Mutations in a minibinder against a response regulator

The target is a response regulator from Zavarzinella formosa, or possibly one domain of it.

Target sequence: MTLAMNNLSVLVVDDDKDQADALTRTLLLHGLNPRSAYSAKDAGMALRDGFRPAAVVMDLNLPRTDGYAVARELCASLPTRPFLVALTGHSDLDCRSLREGFDHHYVKPADPAALAAVLRAEAVRRYAAPA

Starting minibinder sequence: MSRREEMLKAIEEFRKAETQEEALRIVKEIHKEFLPGISPGSYSNPLSHPKPWKREKSIVVDALLVLAEEQ

The two are predicted to dock like this:
């Protein structure tokens, strides 16, 4: 499939710019359409700029910000609920993220190739099985 | 049997796992045998949670199937 415009759009939200950009670069190499956001404000601006992610990869350890609230706000602002992936620290192994509506989680650091495979699987579900 | 076919067989055994401990063992074996370039914790960590691990297993199965097509 070479339809580049139907690549799954992914918003990567992580305040560590180097980590966010490295993940974004790897996701791009795997045929996805990623965009980095380095804060809740950046994530909101991406949506106001017209970016419509079908998936969000959210680092829940955002400074001064409740990452769960950010995820809820992003979901409320999008016409279709995105596939939500949480990046969590070791202490979040009780999976609060899944109880709060995240679809998948990784303990940081997330291996970009593994995450790309999860997202590519979601792309197959969304684009190969129209409603 | 091709490497892809071997991986698909292992994924099916992973799909059939009925306990968290069995699922964790099998996914780590898949990781070691077929995914040496990917961090060992990548798929096993989502499965370590005691309650929603079956939901995570479904997502991991689909990801592994994507990776198997690349073998």
């Amino acid at each position: 499939m070479t339809l580049a415009m139907n690549n799954l759009s992914v918003l990567v939200v992580d305040d560590d710019k180097d980590q966010a950009d490295a993940l974004t670069r790897t996701l791009l190499l795997h045929g996805l359409n990623p965009r980095s956001a380095y804060s809740a404000k950046d994530a909101g601006m991406a949506l106001r700029d017209g970016f419509r992610p079908a998936a969000v990869v959210m680092d829940l350890n955002l400074p001064r910000t409740d990452g769960y609230a950010v995820a809820r706000e992003l979901c409320a602002s999008l016409p279709t609920r995105p596939f939500l992936v949480a990046l969590t620290g070791h202490s979040d192994l009780d999976c609060r993220s899944l109880r709060e509506g995240f679809d998948h989680h990784y303990v940081k650091p997330a291996d970009p190739a593994a995450l790309a495979a999860v997202l590519r699987a979601e792309a197959v579900r969304r684009y190969a099985a129209p409603a | 049997m091709s490497r892809r076919e071997e991986m698909l067989k292992a994924i099916e055994e992973f799909r059939k796992a009925e306990t968290q401990e069995e699922a964790l063992r099998i996914v780590k074996e898949i990781h070691k045998e077929f995914l040496p370039g990917i961090s060992p914790g990548s798929y096993s960590n989502p499965l370590s949670h005691p309650k929603p691990w079956k939901r995570e297993k479904s997502i991991v199965v689909d990801a592994l199937l994507v990776l198997a097509e690349e073998q």

All structures and effects on binding described here are computed by a prediction model rather than measured in a laboratory.

The first trial, Ser42Lys, is predicted to weaken binding greatly. Ser42, in the binder's third helix, only grazes the target's Tyr106, Asp111 and Ala114, yet with lysine the binder can no longer be placed reliably. The site probably has too little room for a long side chain, even one whose charge complements Asp111.

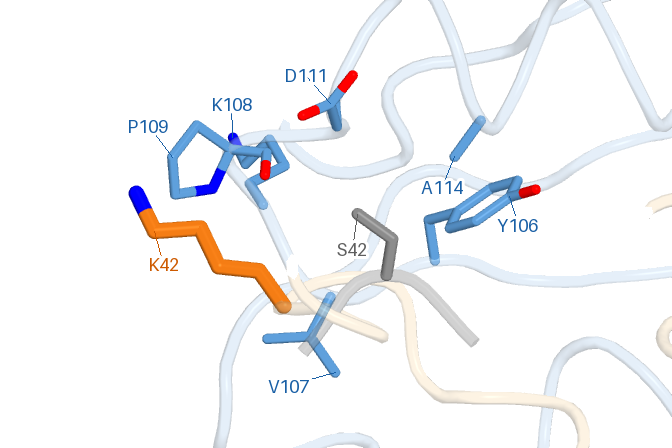
Ser42Lys is overlaid on the parent pose near target Tyr106, Asp111 and Ala114, with the old side chain gray, the new one orange and target residues blue. Dashes in these pictures mark polar contacts in a single prediction; the text follows the consensus of the predictions, so the two can differ.

Tyr43Leu/Arg55Ile/Ala63Tyr comes out far behind in the prediction. In the parent sequence, Tyr43 lies against the target's Ala114 and hydrogen-bonds to its backbone. On the binder's fourth helix, Arg55 forms a salt bridge with target Asp103, and Ala63 fits against target Ala117 and Val118. The variant has no dependable binding mode, and the lost ring, the lost charge or the added bulk could each be responsible.

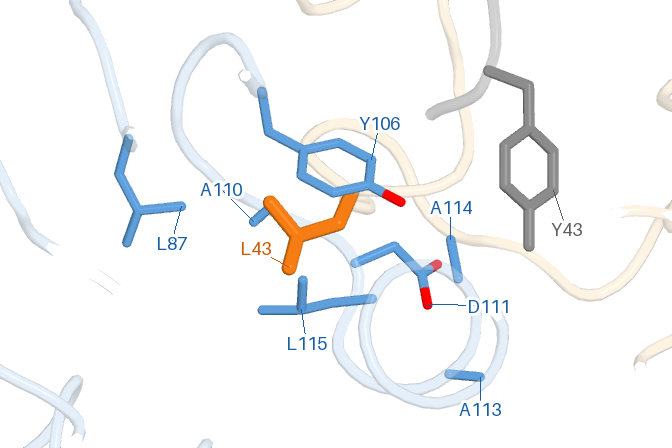
Tyr43Leu is overlaid on the parent pose beside target Tyr106, Ala113 and Ala114.

Tyr43Glu, tried alone, also scores far below the parent sequence and leaves the predicted complex uncertain. A carboxylate replaces the ring that covers the target's Ala114. The likely cost is that a charge must give up its water against a nonpolar surface that offers little in return.

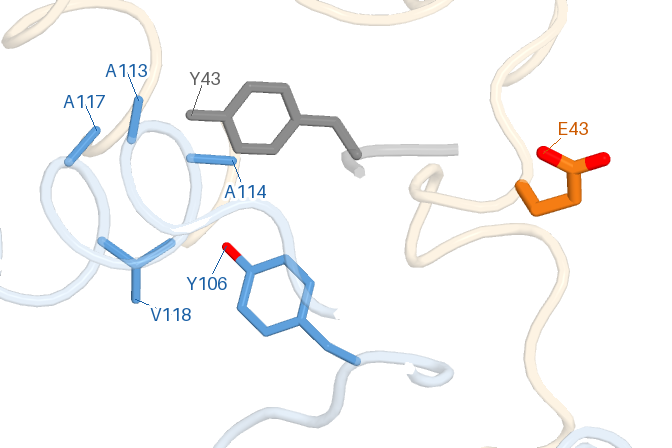
Tyr43Glu is overlaid on the parent pose near target Tyr106, Ala114 and Val118.

Glu56Tyr leaves predicted binding about the same. Glu56, in the binder's fourth helix, touches the target's Leu98 and hydrogen-bonds to His104. Tyrosine instead rests against His104 and His105 on the target's strand, so ring contact seems to make up for the hydrogen bond. The mutation is not kept.

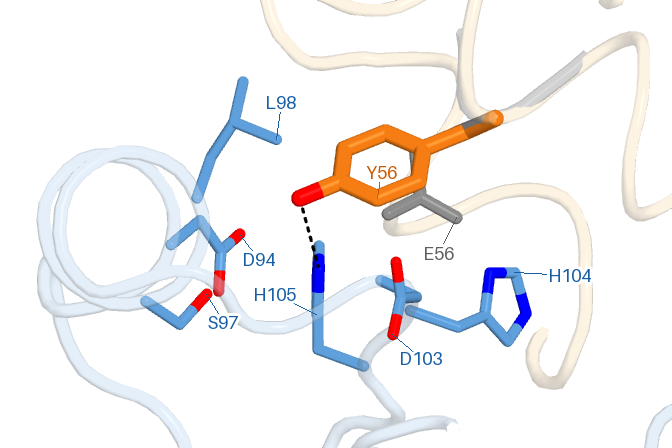
Glu56Tyr is shown with target Leu98, His104 and His105.

Glu56Asn is predicted to strengthen binding, and the variant becomes the parent sequence. The shorter, neutral amide keeps the hydrogen bond to target His104 but no longer reaches Leu98. Elsewhere, binder Ser39 gains a hydrogen bond to target Asp111, while binder Ile38 and Asn45 lose contact with target Ala113 and Val107, respectively. The benefit may come from this resettling rather than from asparagine itself.

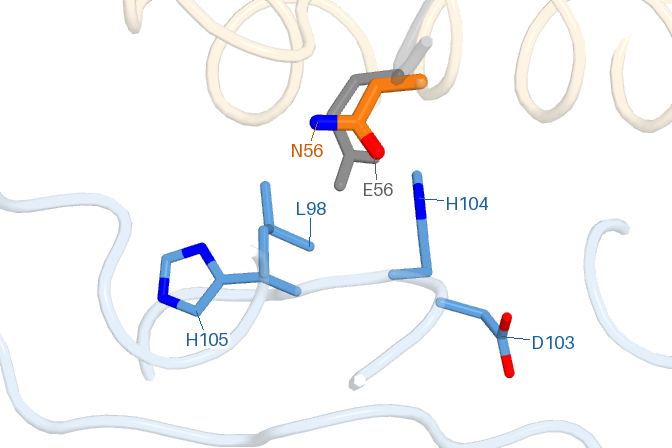
Glu56Asn is shown with target Leu98, His104 and His105.

With Ser42Asn/Asn56Tyr/Ile59Leu, the design falls far behind in the prediction and has no reliable placement. The mutations enlarge binder residue 42, replace the amide bonded to target His104, and move the branch point of binder Ile59, which lies against target Phe83, His104 and Val118. Since Tyr56 is tolerated in an earlier trial, suspicion falls on the other two, although neither is isolated.

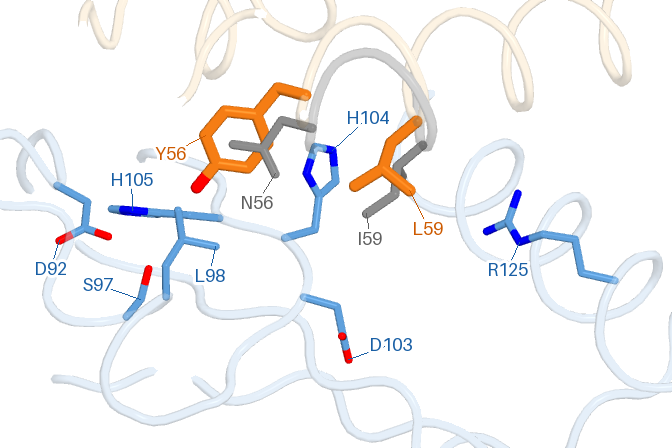
Asn56Tyr and Ile59Leu are shown with target Asp103, His104 and His105.

Ile59Phe is predicted to weaken binding sharply. Isoleucine reaches from the binder's fourth helix to a largely nonpolar patch where the target's strand residues Phe83 and His104 meet the helix residue Val118. Phenylalanine is also hydrophobic, but no convincing complex forms with it, which suggests that its broad, rigid ring does not fit.

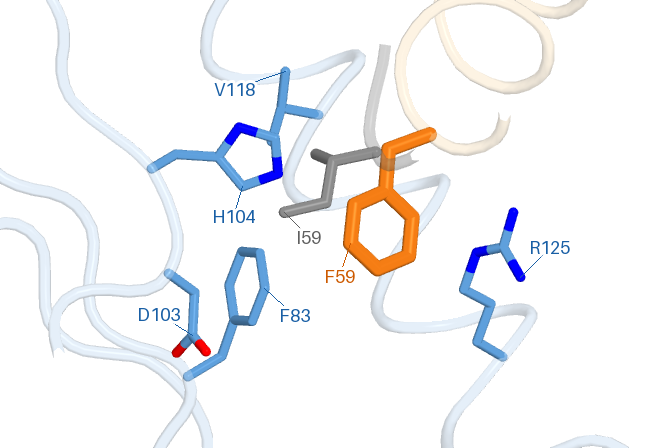
Ile59Phe is shown with target Phe83, His104 and Val118.

Arg55His scores level with the parent sequence and is not adopted. Histidine gives up the salt bridge to the target's Asp103, but hydrogen-bonds to that residue's backbone and touches Leu98. Binder His49 meanwhile loses contact with target Cys95. The salt bridge therefore appears replaceable when other contacts take over.

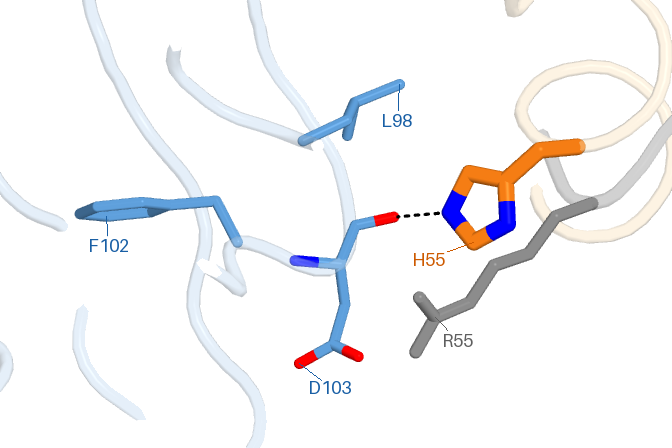
Arg55His is shown with target Leu98, Phe102 and Asp103.

Ile38Val/Tyr43His/Asp62Glu comes out far behind in the prediction. In the parent sequence, the binder's loop residue Ile38 and the ring of Tyr43 both touch target Ala114, while binder Asp62 pairs with target Arg125. The mutations look conservative, but they trim the nonpolar cover over Ala114 and lengthen the acidic side chain. The variant's position on the target is uncertain, and no single mutation can be blamed.

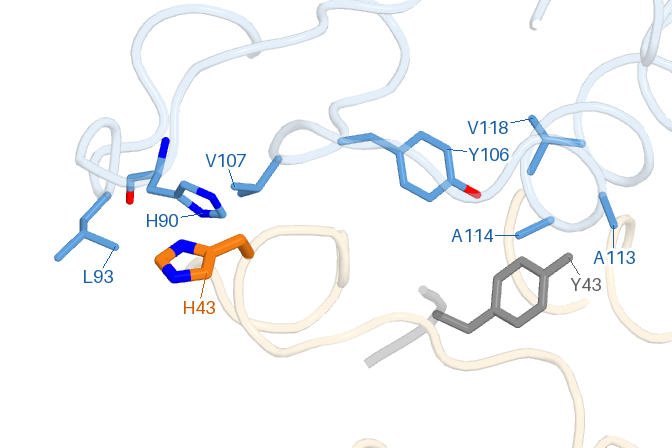
Tyr43His is overlaid on the parent pose near target Tyr106, Ala114 and Val118.

For Val66Met, the prediction is much weaker binding. Val66, toward the end of the binder's fourth helix, sits against Arg120 and Ala121 in a target helix. With methionine the model finds no trustworthy arrangement, perhaps because closely apposed helices leave space only for a short side chain.

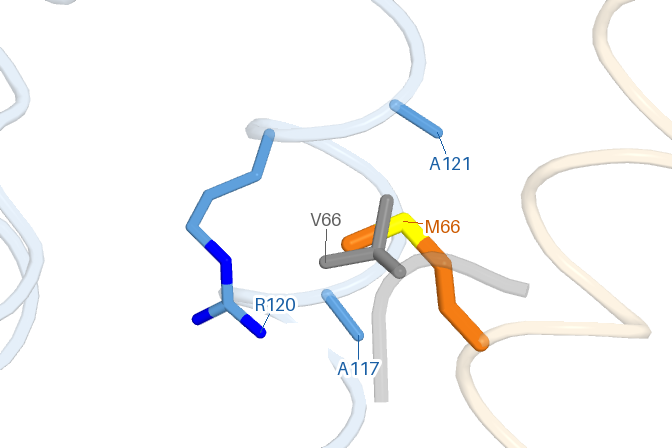
Val66Met is shown with target Ala117, Arg120 and Ala121.

Tyr43Phe comes out ahead in the prediction and is carried forward. Removing the hydroxyl ends the hydrogen bond to the backbone of target Ala114, but the ring stays against that residue. Binder Ile38 shifts from Ala114 to target Asp111 and Ala113, binder His49 leaves target Cys95, and binder Asn56 loses its hydrogen bond to target His104. Taken with the glutamate result, this suggests that position 43 suits a nonpolar ring, and that the hydroxyl's bond does not repay its loss of water.

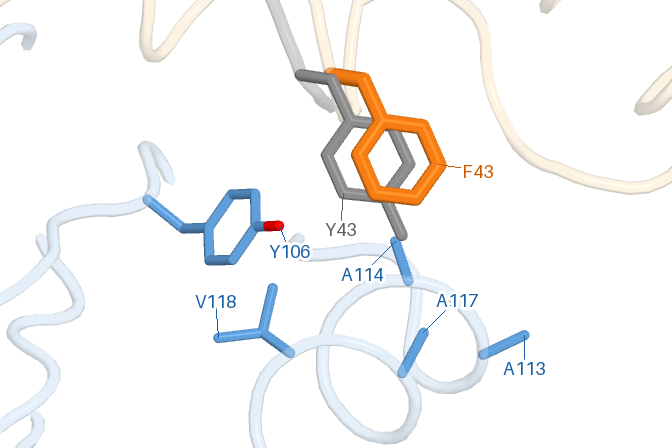
Tyr43Phe is shown with target Tyr106, Ala114 and Val118.

The reversion Asn56Glu now makes no clear difference to predicted binding, so asparagine stays. Where Asn56 merely touches the target's His104, glutamate hydrogen-bonds to His104 and His105 and reaches Leu98, and binder His49 regains target Cys95. These added contacts bring no evident gain, and the earlier advantage of asparagine seems to depend on the surrounding sequence.

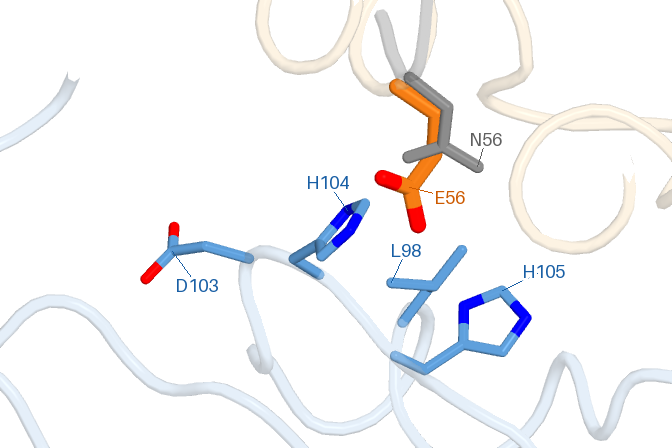
Asn56Glu is shown with target Leu98, His104 and His105.

Pro52Gly likewise scores on a par with the parent sequence and is set aside. Pro52, at the start of the binder's fourth helix, only brushes target Leu98, and glycine lies just as lightly near Cys95 and Leu98. Binder Asn56 recovers its hydrogen bond to target His104. The proline ring apparently contributes little here.

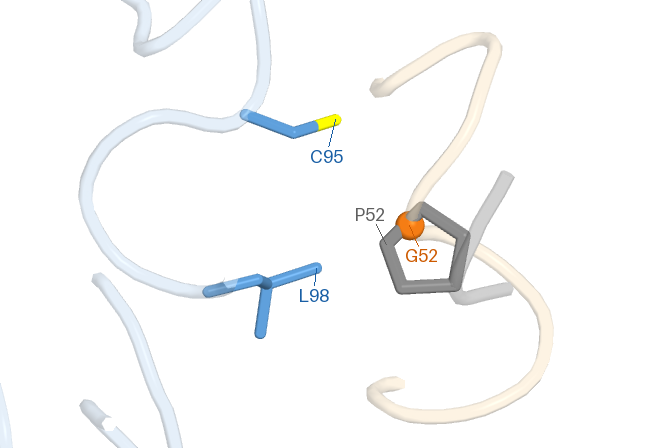
Pro52Gly is shown with target Cys95 and Leu98.

Val66Gln is predicted to weaken binding severely, leaving no well-defined complex. Glutamine could in principle hydrogen-bond to the target's Arg120, but it removes the compact group that fits against Arg120 and Ala121. As both polar glutamine and nonpolar methionine fare badly, length or the loss of valine's branched shape is the likelier cause.

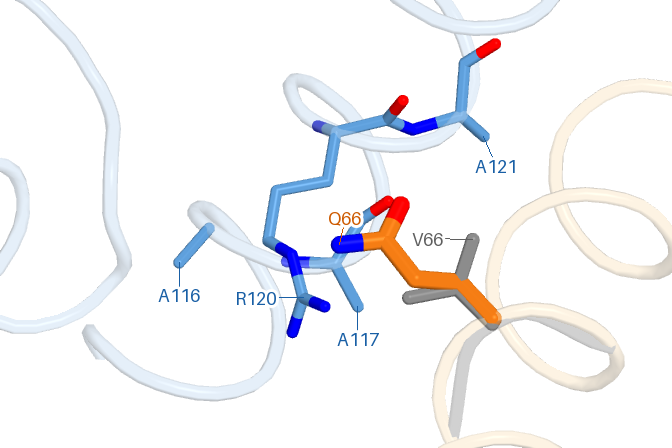
Val66Gln is overlaid on the parent pose beside target Ala117, Arg120 and Ala121.

Ser42Leu scores far below the parent sequence, in which Ser42 now makes a backbone hydrogen bond with the target's Tyr106. With leucine the predicted placement becomes unreliable. Such a bond requires the chains to approach closely, so crowding would explain the results for leucine and lysine alike, and would also fit the variant containing Asn42.

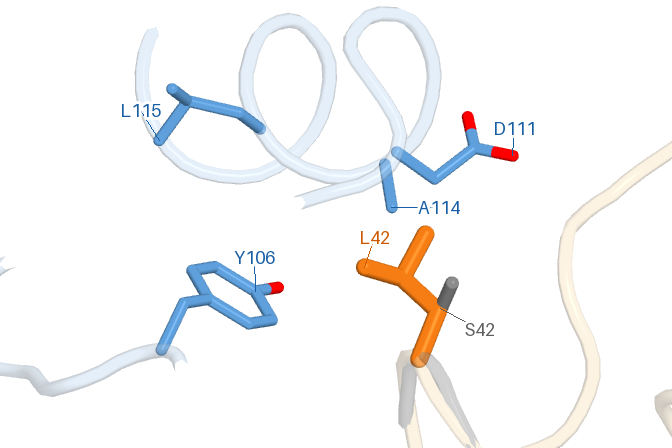
Ser42Leu is overlaid on the parent pose near target Tyr106, Asp111 and Ala114.

Leu8Arg/Pro52Gly/Asn56Glu is predicted to strengthen binding, and all three mutations enter the parent sequence. Residue 8, in the binder's first helix, has no lasting target contact before or after, and residue 52 still only skims target Leu98. Glu56 adds hydrogen bonds to target His104 and the backbone of His105, while binder Ile59 gains contact with target Asp103. Pro52Gly and Asn56Glu are each neutral alone, so the gain may arise from their combination or indirectly from Arg8. The contacts do not settle which.

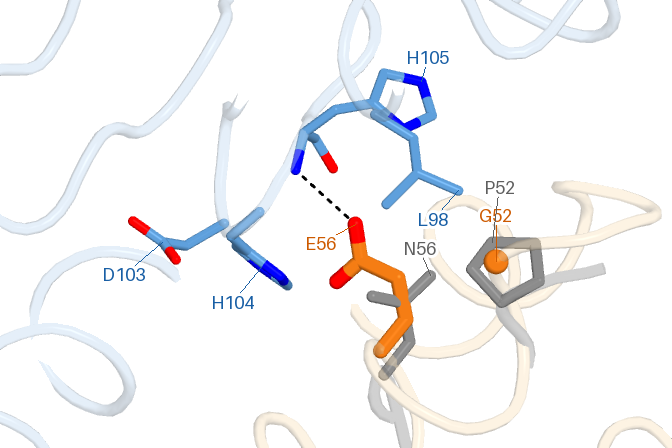
Asn56Glu and Pro52Gly are shown with target Leu98, His104 and His105.

Phe14Leu puts the design far behind in the prediction. Neither side chain at this position in the binder's first helix holds a contact with the target, yet the binder adopts a different pose. Direct contacts cannot explain this, though the larger ring may support the fold that presents the binding surface.

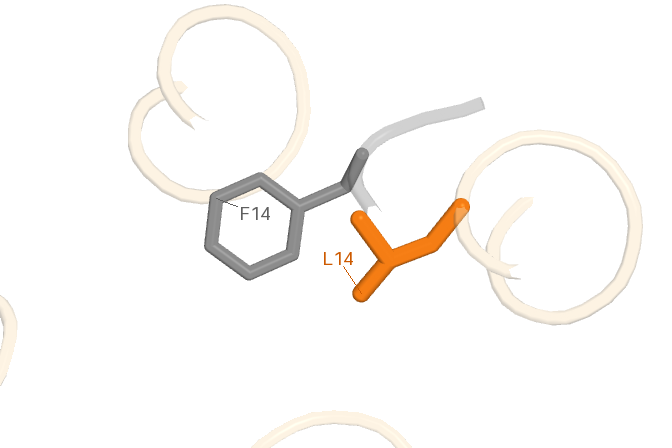
Phe14Leu is shown with no target residue close enough to be drawn.

Pro50Ala leaves predicted binding essentially unchanged and is not retained. Pro50, in a binder loop, touches the target's loop residue Leu93, whereas alanine makes no persistent contact. This contact seems dispensable.

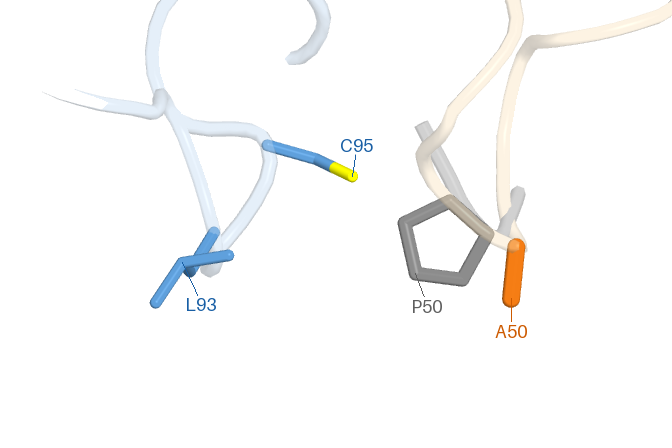
Pro50Ala is shown with target Leu93 and Cys95.

The best design overall is the starting minibinder with Leu8Arg/Tyr43Phe/Pro52Gly, position 56 having returned to glutamate. It comes out far ahead of the start in the prediction, and its interface is modelled with confidence.

Final minibinder sequence: MSRREEMRKAIEEFRKAETQEEALRIVKEIHKEFLPGISPGSFSNPLSHPKGWKREKSIVVDALLVLAEEQ

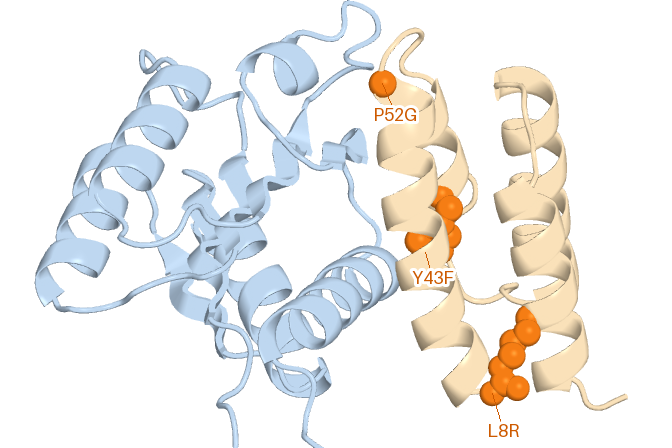
The final complex is shown with the target pale blue, the binder pale orange and the side chains that differ from the start as orange spheres.

The predictions favor a binder that fits closely against the target's alanine-rich helix and the neighboring strands. They favor a nonpolar ring, Phe43, over target Ala114, with a small Ser42 beside it. On the binder's fourth helix, they favor Ile59 against target Phe83, His104 and Val118, and a compact Val66 against target Arg120 and Ala121. Binder Ala63 and Leu67 complete this surface near target Ala117, although neither is tested alone.

Polar contacts surround this patch in the final model. Binder Ser39 bonds to target Asp111, and binder His49 to target Asp92 and His105, while binder Arg55, Asp62 and Glu70 pair with target Asp103, Arg125 and Arg120, respectively. Binder positions 50, 52, 55 and 56 tolerate change, with position 56 accepting an acid, an amide or a ring against target His104. What the predictions disfavor is a larger residue at 42, a negative charge at 43, an aromatic ring at 59, a long side chain at 66, and shrinking Phe14 to leucine, even though it lies away from the interface.